Q: A tyrosine sits among glutamates on a helix of the target, a hemerythrin-like domain-containing protein from Betaproteobacteria. How does this 70-residue minibinder meet it?

Target: MFSTAASLPGFDSPIELLLACHDKVRHFAGLCSRLEQHAARHGADEEARAAAASVLRYFQLAAPLHHADEEEDLFPALRELDDAGLSASIDELDAEHEYLGELWCCVHPWLEAMSSGTSDPAPPELEAFSTLYPEHALREEREVYPAAVRLPHDRLAGIGQRMAQRRGARQGP

Starting binder: QAKRIAERVLRRFAKRKLRKLRRQKGKVSPKTFRRAVRKVLRAVQTLGKKFGLEKFLRPYLAELERLARQ

Modelled complex:
């Protein structure tokens, strides 16, 4: 119990946690592309089924929490800076979250079939999904996250606390 | 090819969001409803501009604008 709480990522550094999530996004988006290439040669073998399952778990469970961290906490805080260029970037990236979600609706049935042993042809949306997600993450890292240094430390700490609460960490007083 | 995928995806997105908004009308406060409509409107406008699909999305934008005025 105690050591589990001590092994959680440091929520006192929310931008570093968001960057770590982006590393996972890039990993799993890349795995989608490699899975397509692998399955074209080998079908839905044991390796393909395991890869599909891991991609499904990430984008169904972890990715929505990451978007919520941004949409519910980080982006609203940054909009309070009243920086028109920053706010325009945030508006674009916020809309991209919706678009990525729609691409995911096209991609996940292919992964579900793969994880169950059926190697259907990849949907045409797969390439867009696997290339846009890393590009989206890079834009956030270049255009949005650097502005976090302009937030008061209390504001950042509050964001980190809400990230933890969203995941069920630090329960109780 | 990328634009054709965006057309299909954005049509699906706009249709789903409009259905959800129509179901919510009258079940939440008018302010909450208008806020939800404006959020969808902003997303469709932004994505339409990103992909050069404003003309294609015009019917959905018009309906969203109508709902935002209610």
């Amino acid at each position: 119990m105690f050591s589990t709480a001590a092994s959680l990522p440091g929520f006192d550094s929310p931008i570093e946690l968001l960057l770590a999530c982006h590393d996972k996004v890039r990993h799993f988006a890349g795995l989608c592309s490699r899975l397509e290439q692998h399955a074209a040669r080998h079908g839905a073998d044991e390796e393909a089924r395991a890869a599909a399952a891991s991609v499904l778990r990430y984008f169904q469970l972890a990715a929505p929490l990451h978007h919520a961290d941004e949409e519910e906490d980080l982006f609203p805080a940054l909009r309070e800076l009243d920086d028109a260029g920053l706010s325009a970037s945030i508006d674009e990236l916020d809309a991209e979250h919706e678009y990525l979600g729609e691409l995911w609706c096209c991609v996940h049935p292919w992964l579900e079939a793969m994880s169950s042993g059926t190697s259907d042809p990849a949907p045409p949306e797969l390439e867009a999904f696997s290339t846009l997600y890393p590009e989206h993450a890079l834009r956030e890292e270049r255009e949005v996250y650097p502005a976090a240094v302009r937030l008061p430390h209390d504001r950042l700490a509050g964001i980190g606390q809400r990230m933890a609460q969203r995941r069920g960490a630090r329960q109780g007083p | 090819q990328a634009k054709r995928i965006a057309e299909r995806v954005l049509r699906r997105f706009a249709k789903r969001k409009l259905r959800k908004l129509r179901r919510q009308k009258g079940k939440v406060s008018p302010k909450t409803f208008r806020r939800a409509v404006r959020k969808v409107l902003r997303a469709v406008q932004t994505l339409g501009k990103k992909f050069g699909l404003e003309k294609f999305l015009r019917p959905y934008l018009a309906e969203l604008e109508r709902l935002a005025r209610q």

A: Every structure here, and every gain, loss or lack of change, is computed rather than measured. The binder's first two helices surround that tyrosine, Y99, with V9, L10, L47 and F51, while arginines and lysines pair with nearby target glutamates. Positions up to 70 refer to the binder, and higher numbers to the target. Each design is compared with the template, the best sequence so far.

Q: What comes of R to T at position 16 with L to N at position 47?

A: R16, in helix 1, forms a salt bridge with target E102, and L47, in helix 2, rests against A95 and Y99. The pair is expected to hurt badly, and no reliable binding pose emerges. Losing a charge pair or putting an amide in a nonpolar contact could each be responsible.

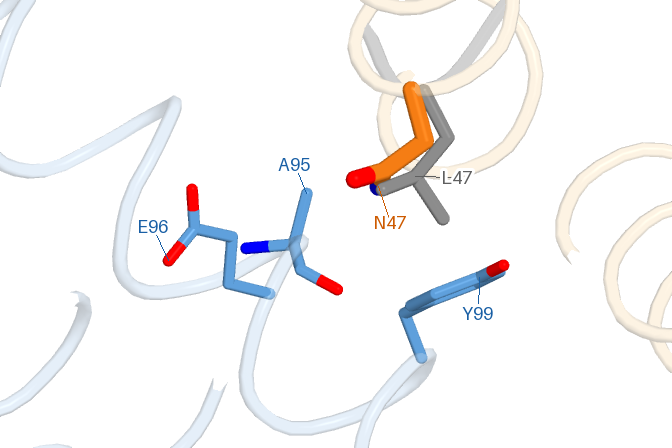
L to N at position 47 is overlaid near target A95, E96 and Y99, with the old side chain gray, the new one orange and target residues blue. Each close-up shows one of several predicted models, with close polar atoms joined by dashes; some don't hold up in repeat predictions, and the text doesn't count them.

Q: And A to I at position 43?

A: A43, in helix 2, only grazes target A95. The swap is strongly disfavored by the calculation, which cannot place the binder with confidence. Isoleucine may be too bulky among the neighbors it has in this template.

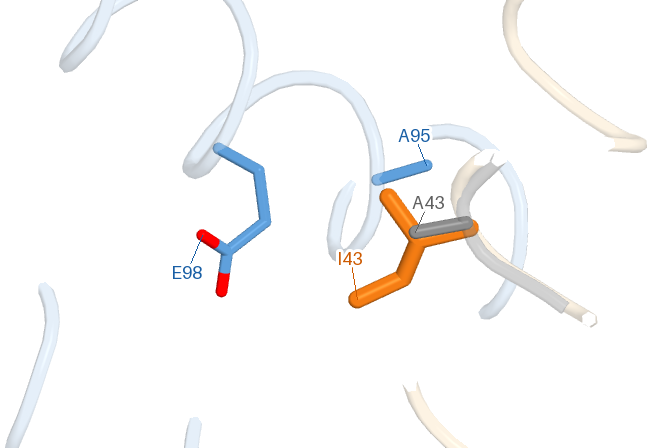
A to I at position 43 is overlaid beside target A95 and E98.

Q: How about A to L at position 6 with F to I at position 51?

A: Both face target Y99, A6 lightly from helix 1 and F51 closely from helix 2. This design is predicted to diminish binding sharply, and its pose is uncertain. Redistributing bulk may spoil the fit around the tyrosine, though neither swap can be singled out.

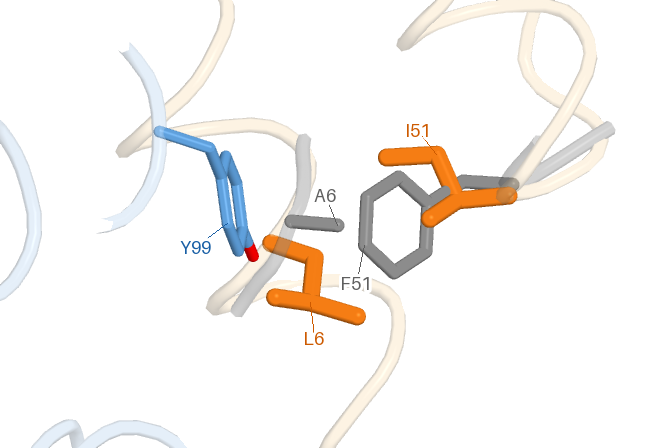
A to L at position 6 and F to I at position 51 are overlaid around target Y99.

Q: What about V to N at position 9 and F to K at position 13?

A: In helix 1, V9 lies against target Y99 and E102, and F13 against E98 and E102. The calculation heavily disfavors the pair and finds no dependable pose. Even among acids, these positions probably need nonpolar surface to cover the tyrosine ring and the glutamates' carbon stems.

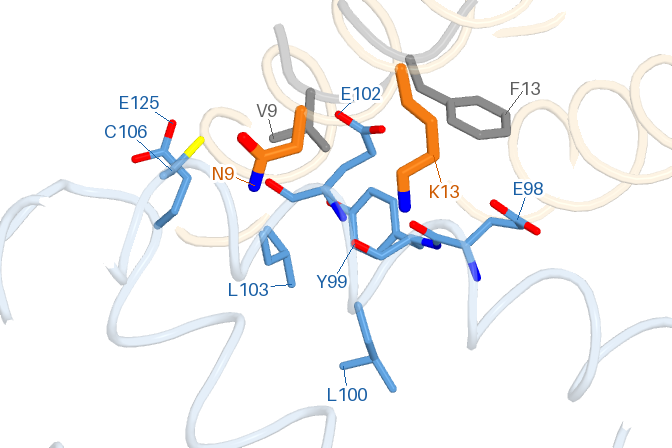
V to N at position 9 and F to K at position 13 are overlaid near target E98, Y99, E102 and L103.

Q: Suppose the only swap is F to L at position 51?

A: F51 leans on target Y99. Replacing it is expected to hurt greatly, leaving the binder without a settled placement. Leucine is also hydrophobic, so the size or flat face of the phenyl ring seems to matter.

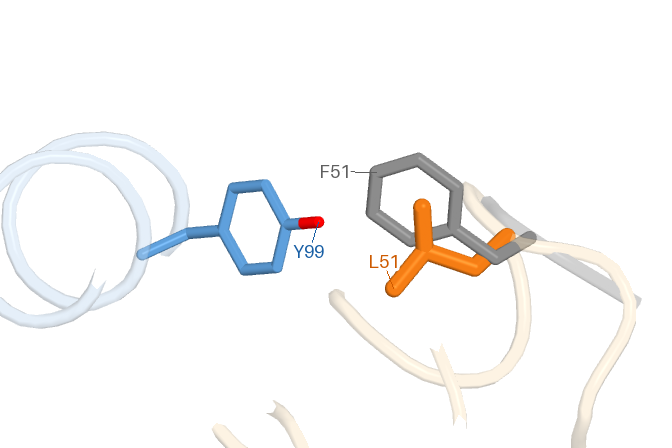
F to L at position 51 is overlaid next to target Y99.

Q: What does L to I at position 10 do?

A: L10 meets target Y99 from helix 1. Predicted binding is about the same, so the template stays. I10 still reaches the tyrosine and binder A6 now sits against it, while K17 loses its salt bridge to E98. An equally sized hydrophobic residue apparently does much the same job.

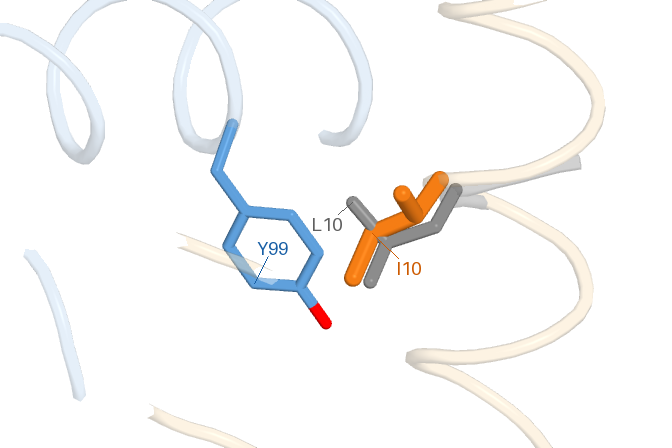
L to I at position 10 is shown with target Y99.

Q: And F to D at position 13?

A: F13 covers target E98 and E102. The swap is predicted to diminish binding severely, with no trustworthy pose. Aspartate removes the nonpolar cover and brings a negative charge that both glutamates probably repel.

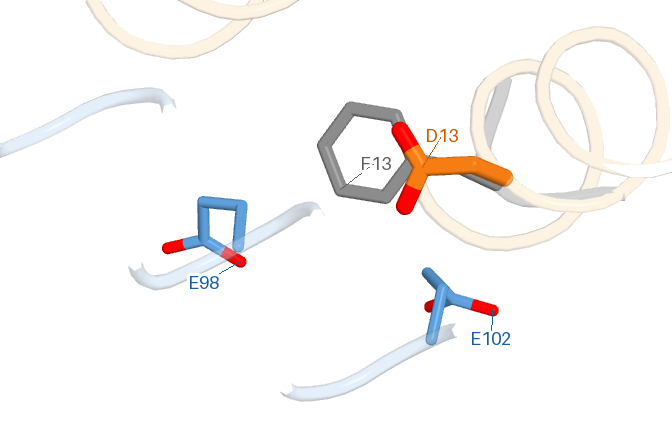
F to D at position 13 is overlaid beside target E98 and E102.

Q: How does L to V at position 10 fare with L to Y at position 47?

A: Both leucines touch target Y99, and L47 also meets A95. The design is strongly disfavored by the calculation, and its placement is unresolved. Valine may be too short, the new tyrosine too large, or both.

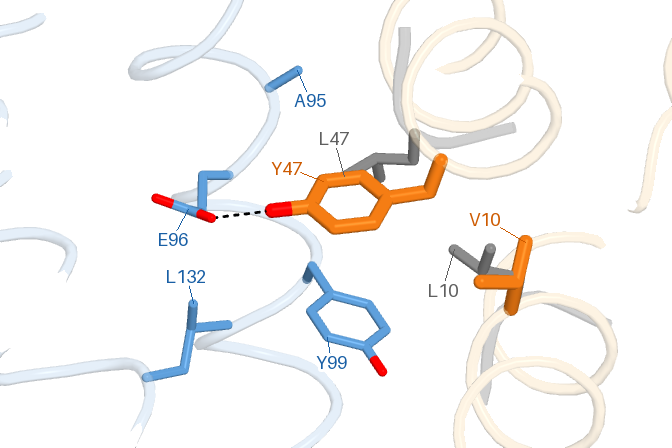
L to V at position 10 and L to Y at position 47 appear with target A95, E96, Y99 and L132.

Q: What happens with T to I at position 46?

A: T46, in helix 2, contacts target E92 and A95. This swap is predicted to boost binding, and the design becomes the template. I46 keeps those contacts and reaches D91. Binder R42 gains a salt bridge to D91 and R12 a hydrogen bond to the backbone of E102, although K50 no longer presses against E96. The larger, nonpolar side chain probably seats this stretch better on the target helix.

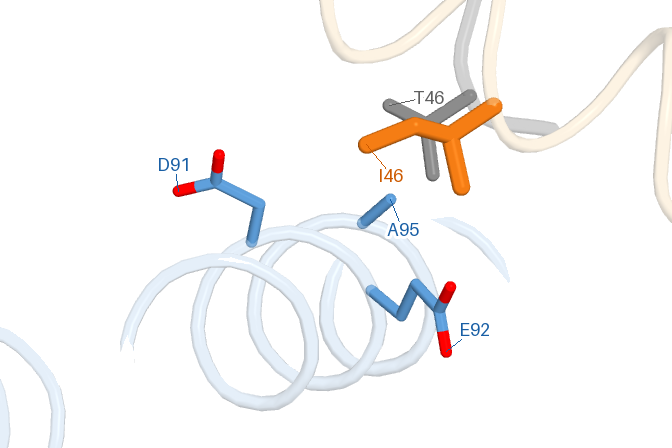
T to I at position 46 is shown with target D91, E92 and A95.

Q: What of A to G at position 6 with R to Q at position 8?

A: In helix 1, A6 brushes target Y99 and R8 forms a salt bridge with E125. Together the swaps are expected to hurt considerably. G6 still brushes Y99, but Q8 only skims E125. Binder R12 loses its hydrogen bond and salt bridge to E102, while K50 settles back against E96. The lost charge could be the cause, as could glycine's tendency to loosen a helix.

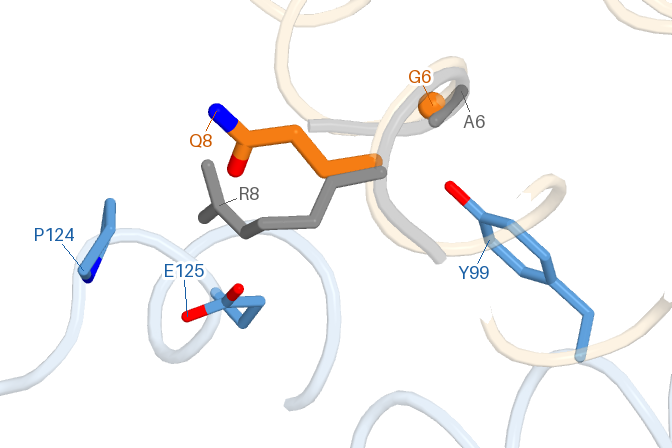
A to G at position 6 and R to Q at position 8 appear with target Y99, P124 and E125.

Q: And F to L at position 13 with A to I at position 43?

A: F13 lies on target E98 and E102, while A43 hardly reaches A95. The combination is favored by the calculation, and both swaps join the template. L13 keeps the same partners and I43 fits against A95 and E98, though R12 loses its backbone hydrogen bond to E102.

The same isoleucine is strongly disfavored in the starting sequence. Since L13 and I43 both meet E98, a smaller residue at 13 may make room for a larger one at 43. However, I46 is now present too, so the cause is not isolated.

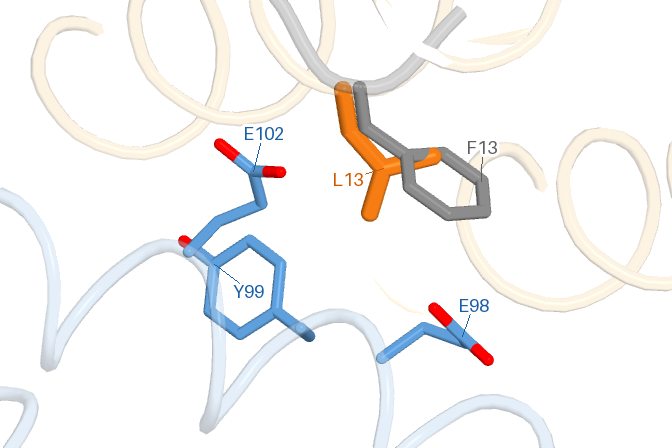
F to L at position 13 is shown with target E98, Y99 and E102.

Q: What does T to E at position 32 bring?

A: T32, in helix 2, has no lasting contact with the target. The swap is expected to make little difference and is not kept. E32 makes no steady contact either, so its charge is probably too distant to matter.

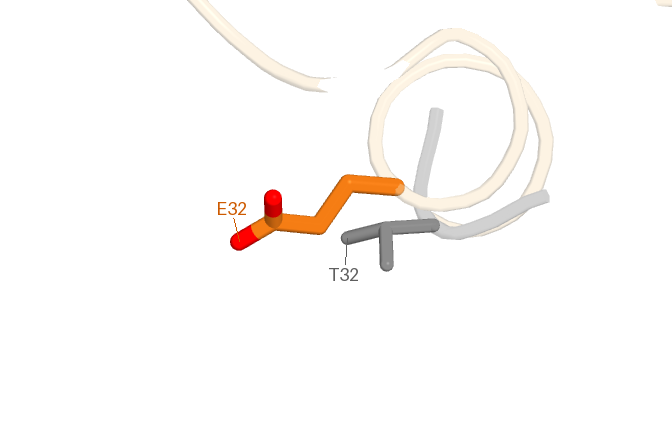
T to E at position 32 is shown with no target residue close enough to draw.

Q: How about I to R at position 46 with F to L at position 51?

A: I46 spans target D91, E92 and A95, and F51 adjoins Y99. The pair is predicted to diminish binding greatly. R46 touches only D91, forming a salt bridge while binder R42 loses its own, and L51 still meets Y99. The new charge pair may merely replace an old one, but L51 is already disfavored alone and could explain much of the drop.

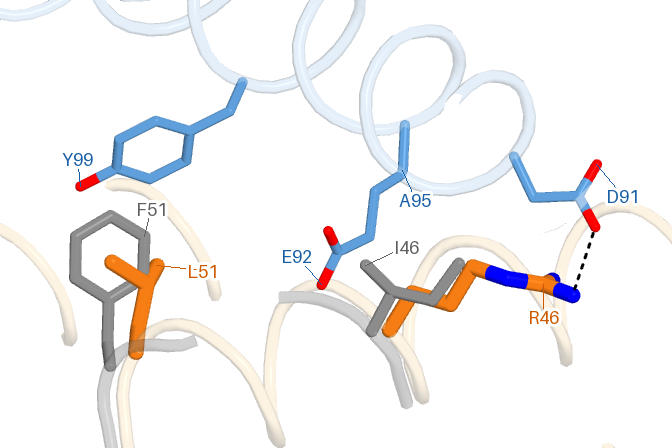
I to R at position 46 and F to L at position 51 appear with target D91, E92, A95 and Y99.

Q: What follows from V to K at position 9 and L to Y at position 10?

A: V9 now nestles against target Y99, E102 and L103, and L10 against Y99. The calculation strongly disfavors this design. The binder adopts a different pose, with K9 touching A88 and forming a salt bridge to D91, and Y10 hydrogen bonding to D91. These polar contacts apparently cannot replace the nonpolar fit around Y99.

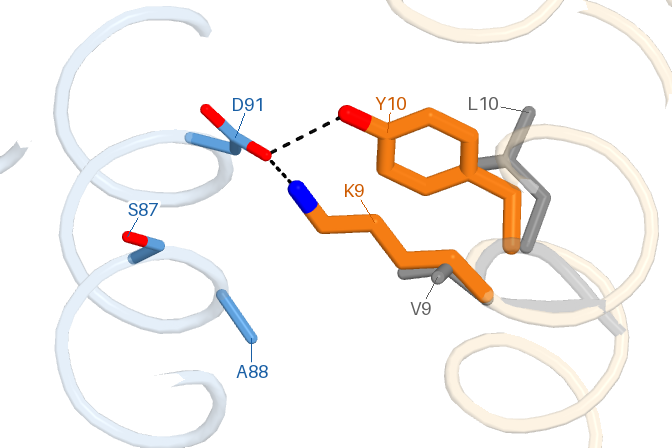
V to K at position 9 and L to Y at position 10 appear in an overlay with target S87, A88 and D91.

Q: And L to N at position 13 with I to Q at position 46?

A: L13 covers target E98 and E102, and I46 covers D91, E92 and A95. The swaps are expected to hurt a great deal. Q46 keeps the same partners and N13 hydrogen bonds to E102, but no longer covers E98. Binder V9 also loses L103, and R42 its bridge to D91. Amides cost more to remove from water than hydrocarbons, which may outweigh the new hydrogen bond.

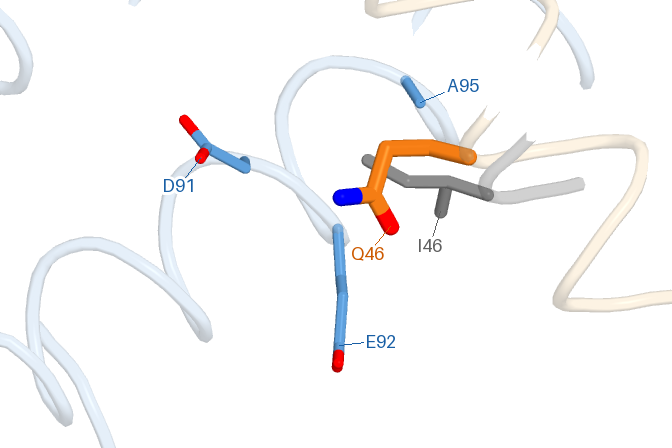
I to Q at position 46 is shown with target D91, E92 and A95.

Q: What about I to L at position 5 with R to S at position 69?

A: I5, in helix 1, touches target loop residue P124 and neighboring E125, while R69, in helix 3, has no steady target partner. The calculation is indifferent, and the template stands. L5 keeps those contacts, S69 stays uninvolved, and binder R12 gains a salt bridge to E125. Either hydrophobic isomer seems to suit position 5.

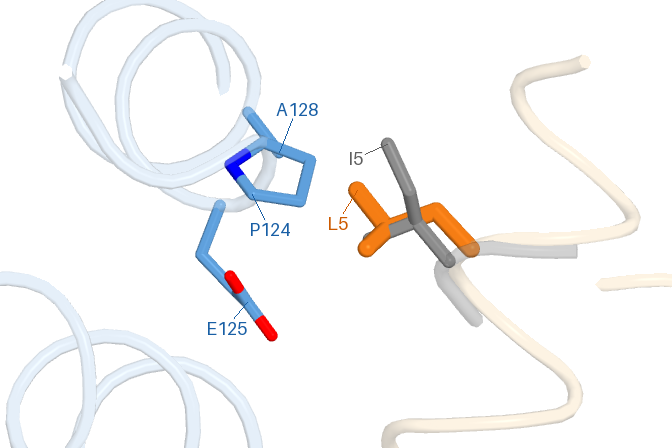
I to L at position 5 is shown with target P124, E125 and A128.

Q: How does L to M at position 47 fare?

A: L47 rests on target A95 and Y99. Predicted binding is essentially unchanged, so leucine stays. M47 holds both contacts and extends to E96, suggesting that a flexible nonpolar chain can fill the same space.

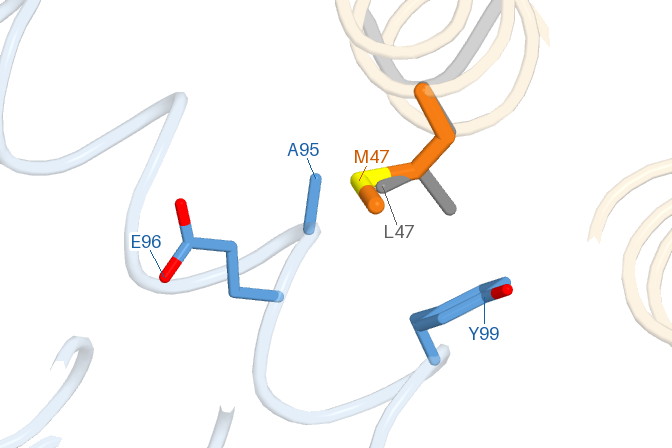
L to M at position 47 is shown with target A95, E96 and Y99.

Q: And R to H at position 8 with K to S at position 50?

A: R8 pairs with target E125. K50, in helix 2, pairs with E96 but also sits near the target's positive R139. The design is expected neither to help nor to hurt, and is not kept. H8 only grazes E125 and S50 has no steady contact. Relief of repulsion from R139 might offset the lost salt bridges, but the contacts do not settle it.

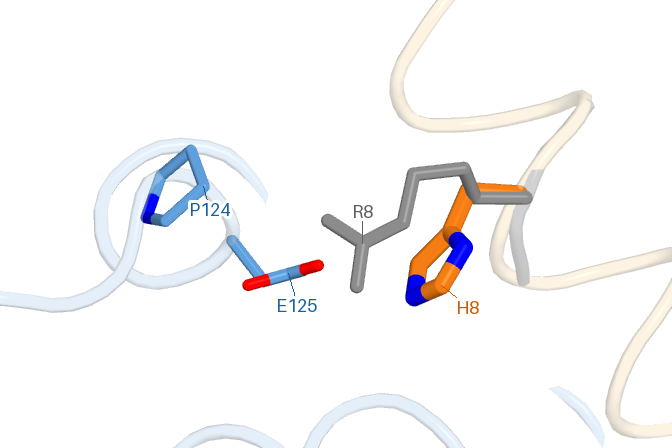
R to H at position 8 is shown with target P124 and E125.

Q: Which design is best overall?

A: It carries T to I at position 46, F to L at position 13 and A to I at position 43, together predicted to boost binding greatly over the start.

Its sequence is: QAKRIAERVLRRLAKRKLRKLRRQKGKVSPKTFRRAVRKVLRIVQILGKKFGLEKFLRPYLAELERLARQ

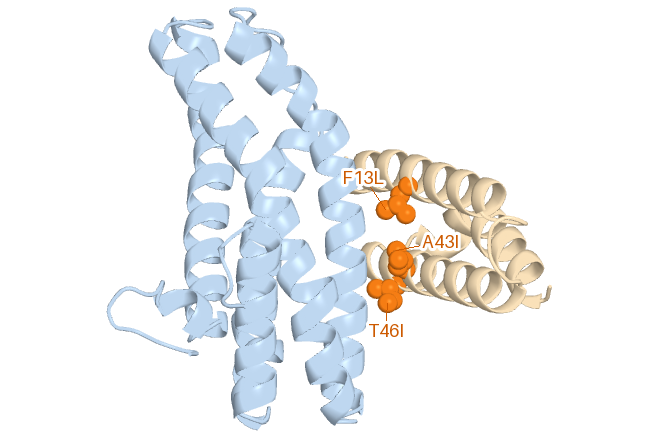
The final complex shows the target in pale blue and the binder in pale orange, with side chains that differ from the start as orange spheres.

Q: What does this target want from a binder?

A: The predictions favor a closely fitted nonpolar face, despite the site's many acids. Around target Y99, that means valine at 9, leucine or isoleucine at 10, leucine or methionine at 47, and phenylalanine at 51. Along the same target helix, they favor isoleucine at 46 over D91, E92 and A95, and leucine at 13 together with isoleucine at 43 around E98.

Binder R8, R12, R16, K17, R42 and K50 border this face with modelled salt bridges, though R8 and K50 can be replaced together at little predicted cost. The calculations disfavor designs that put polar or charged residues into the nonpolar face, remove the ring at 51, or add bulk without regard to neighboring side chains.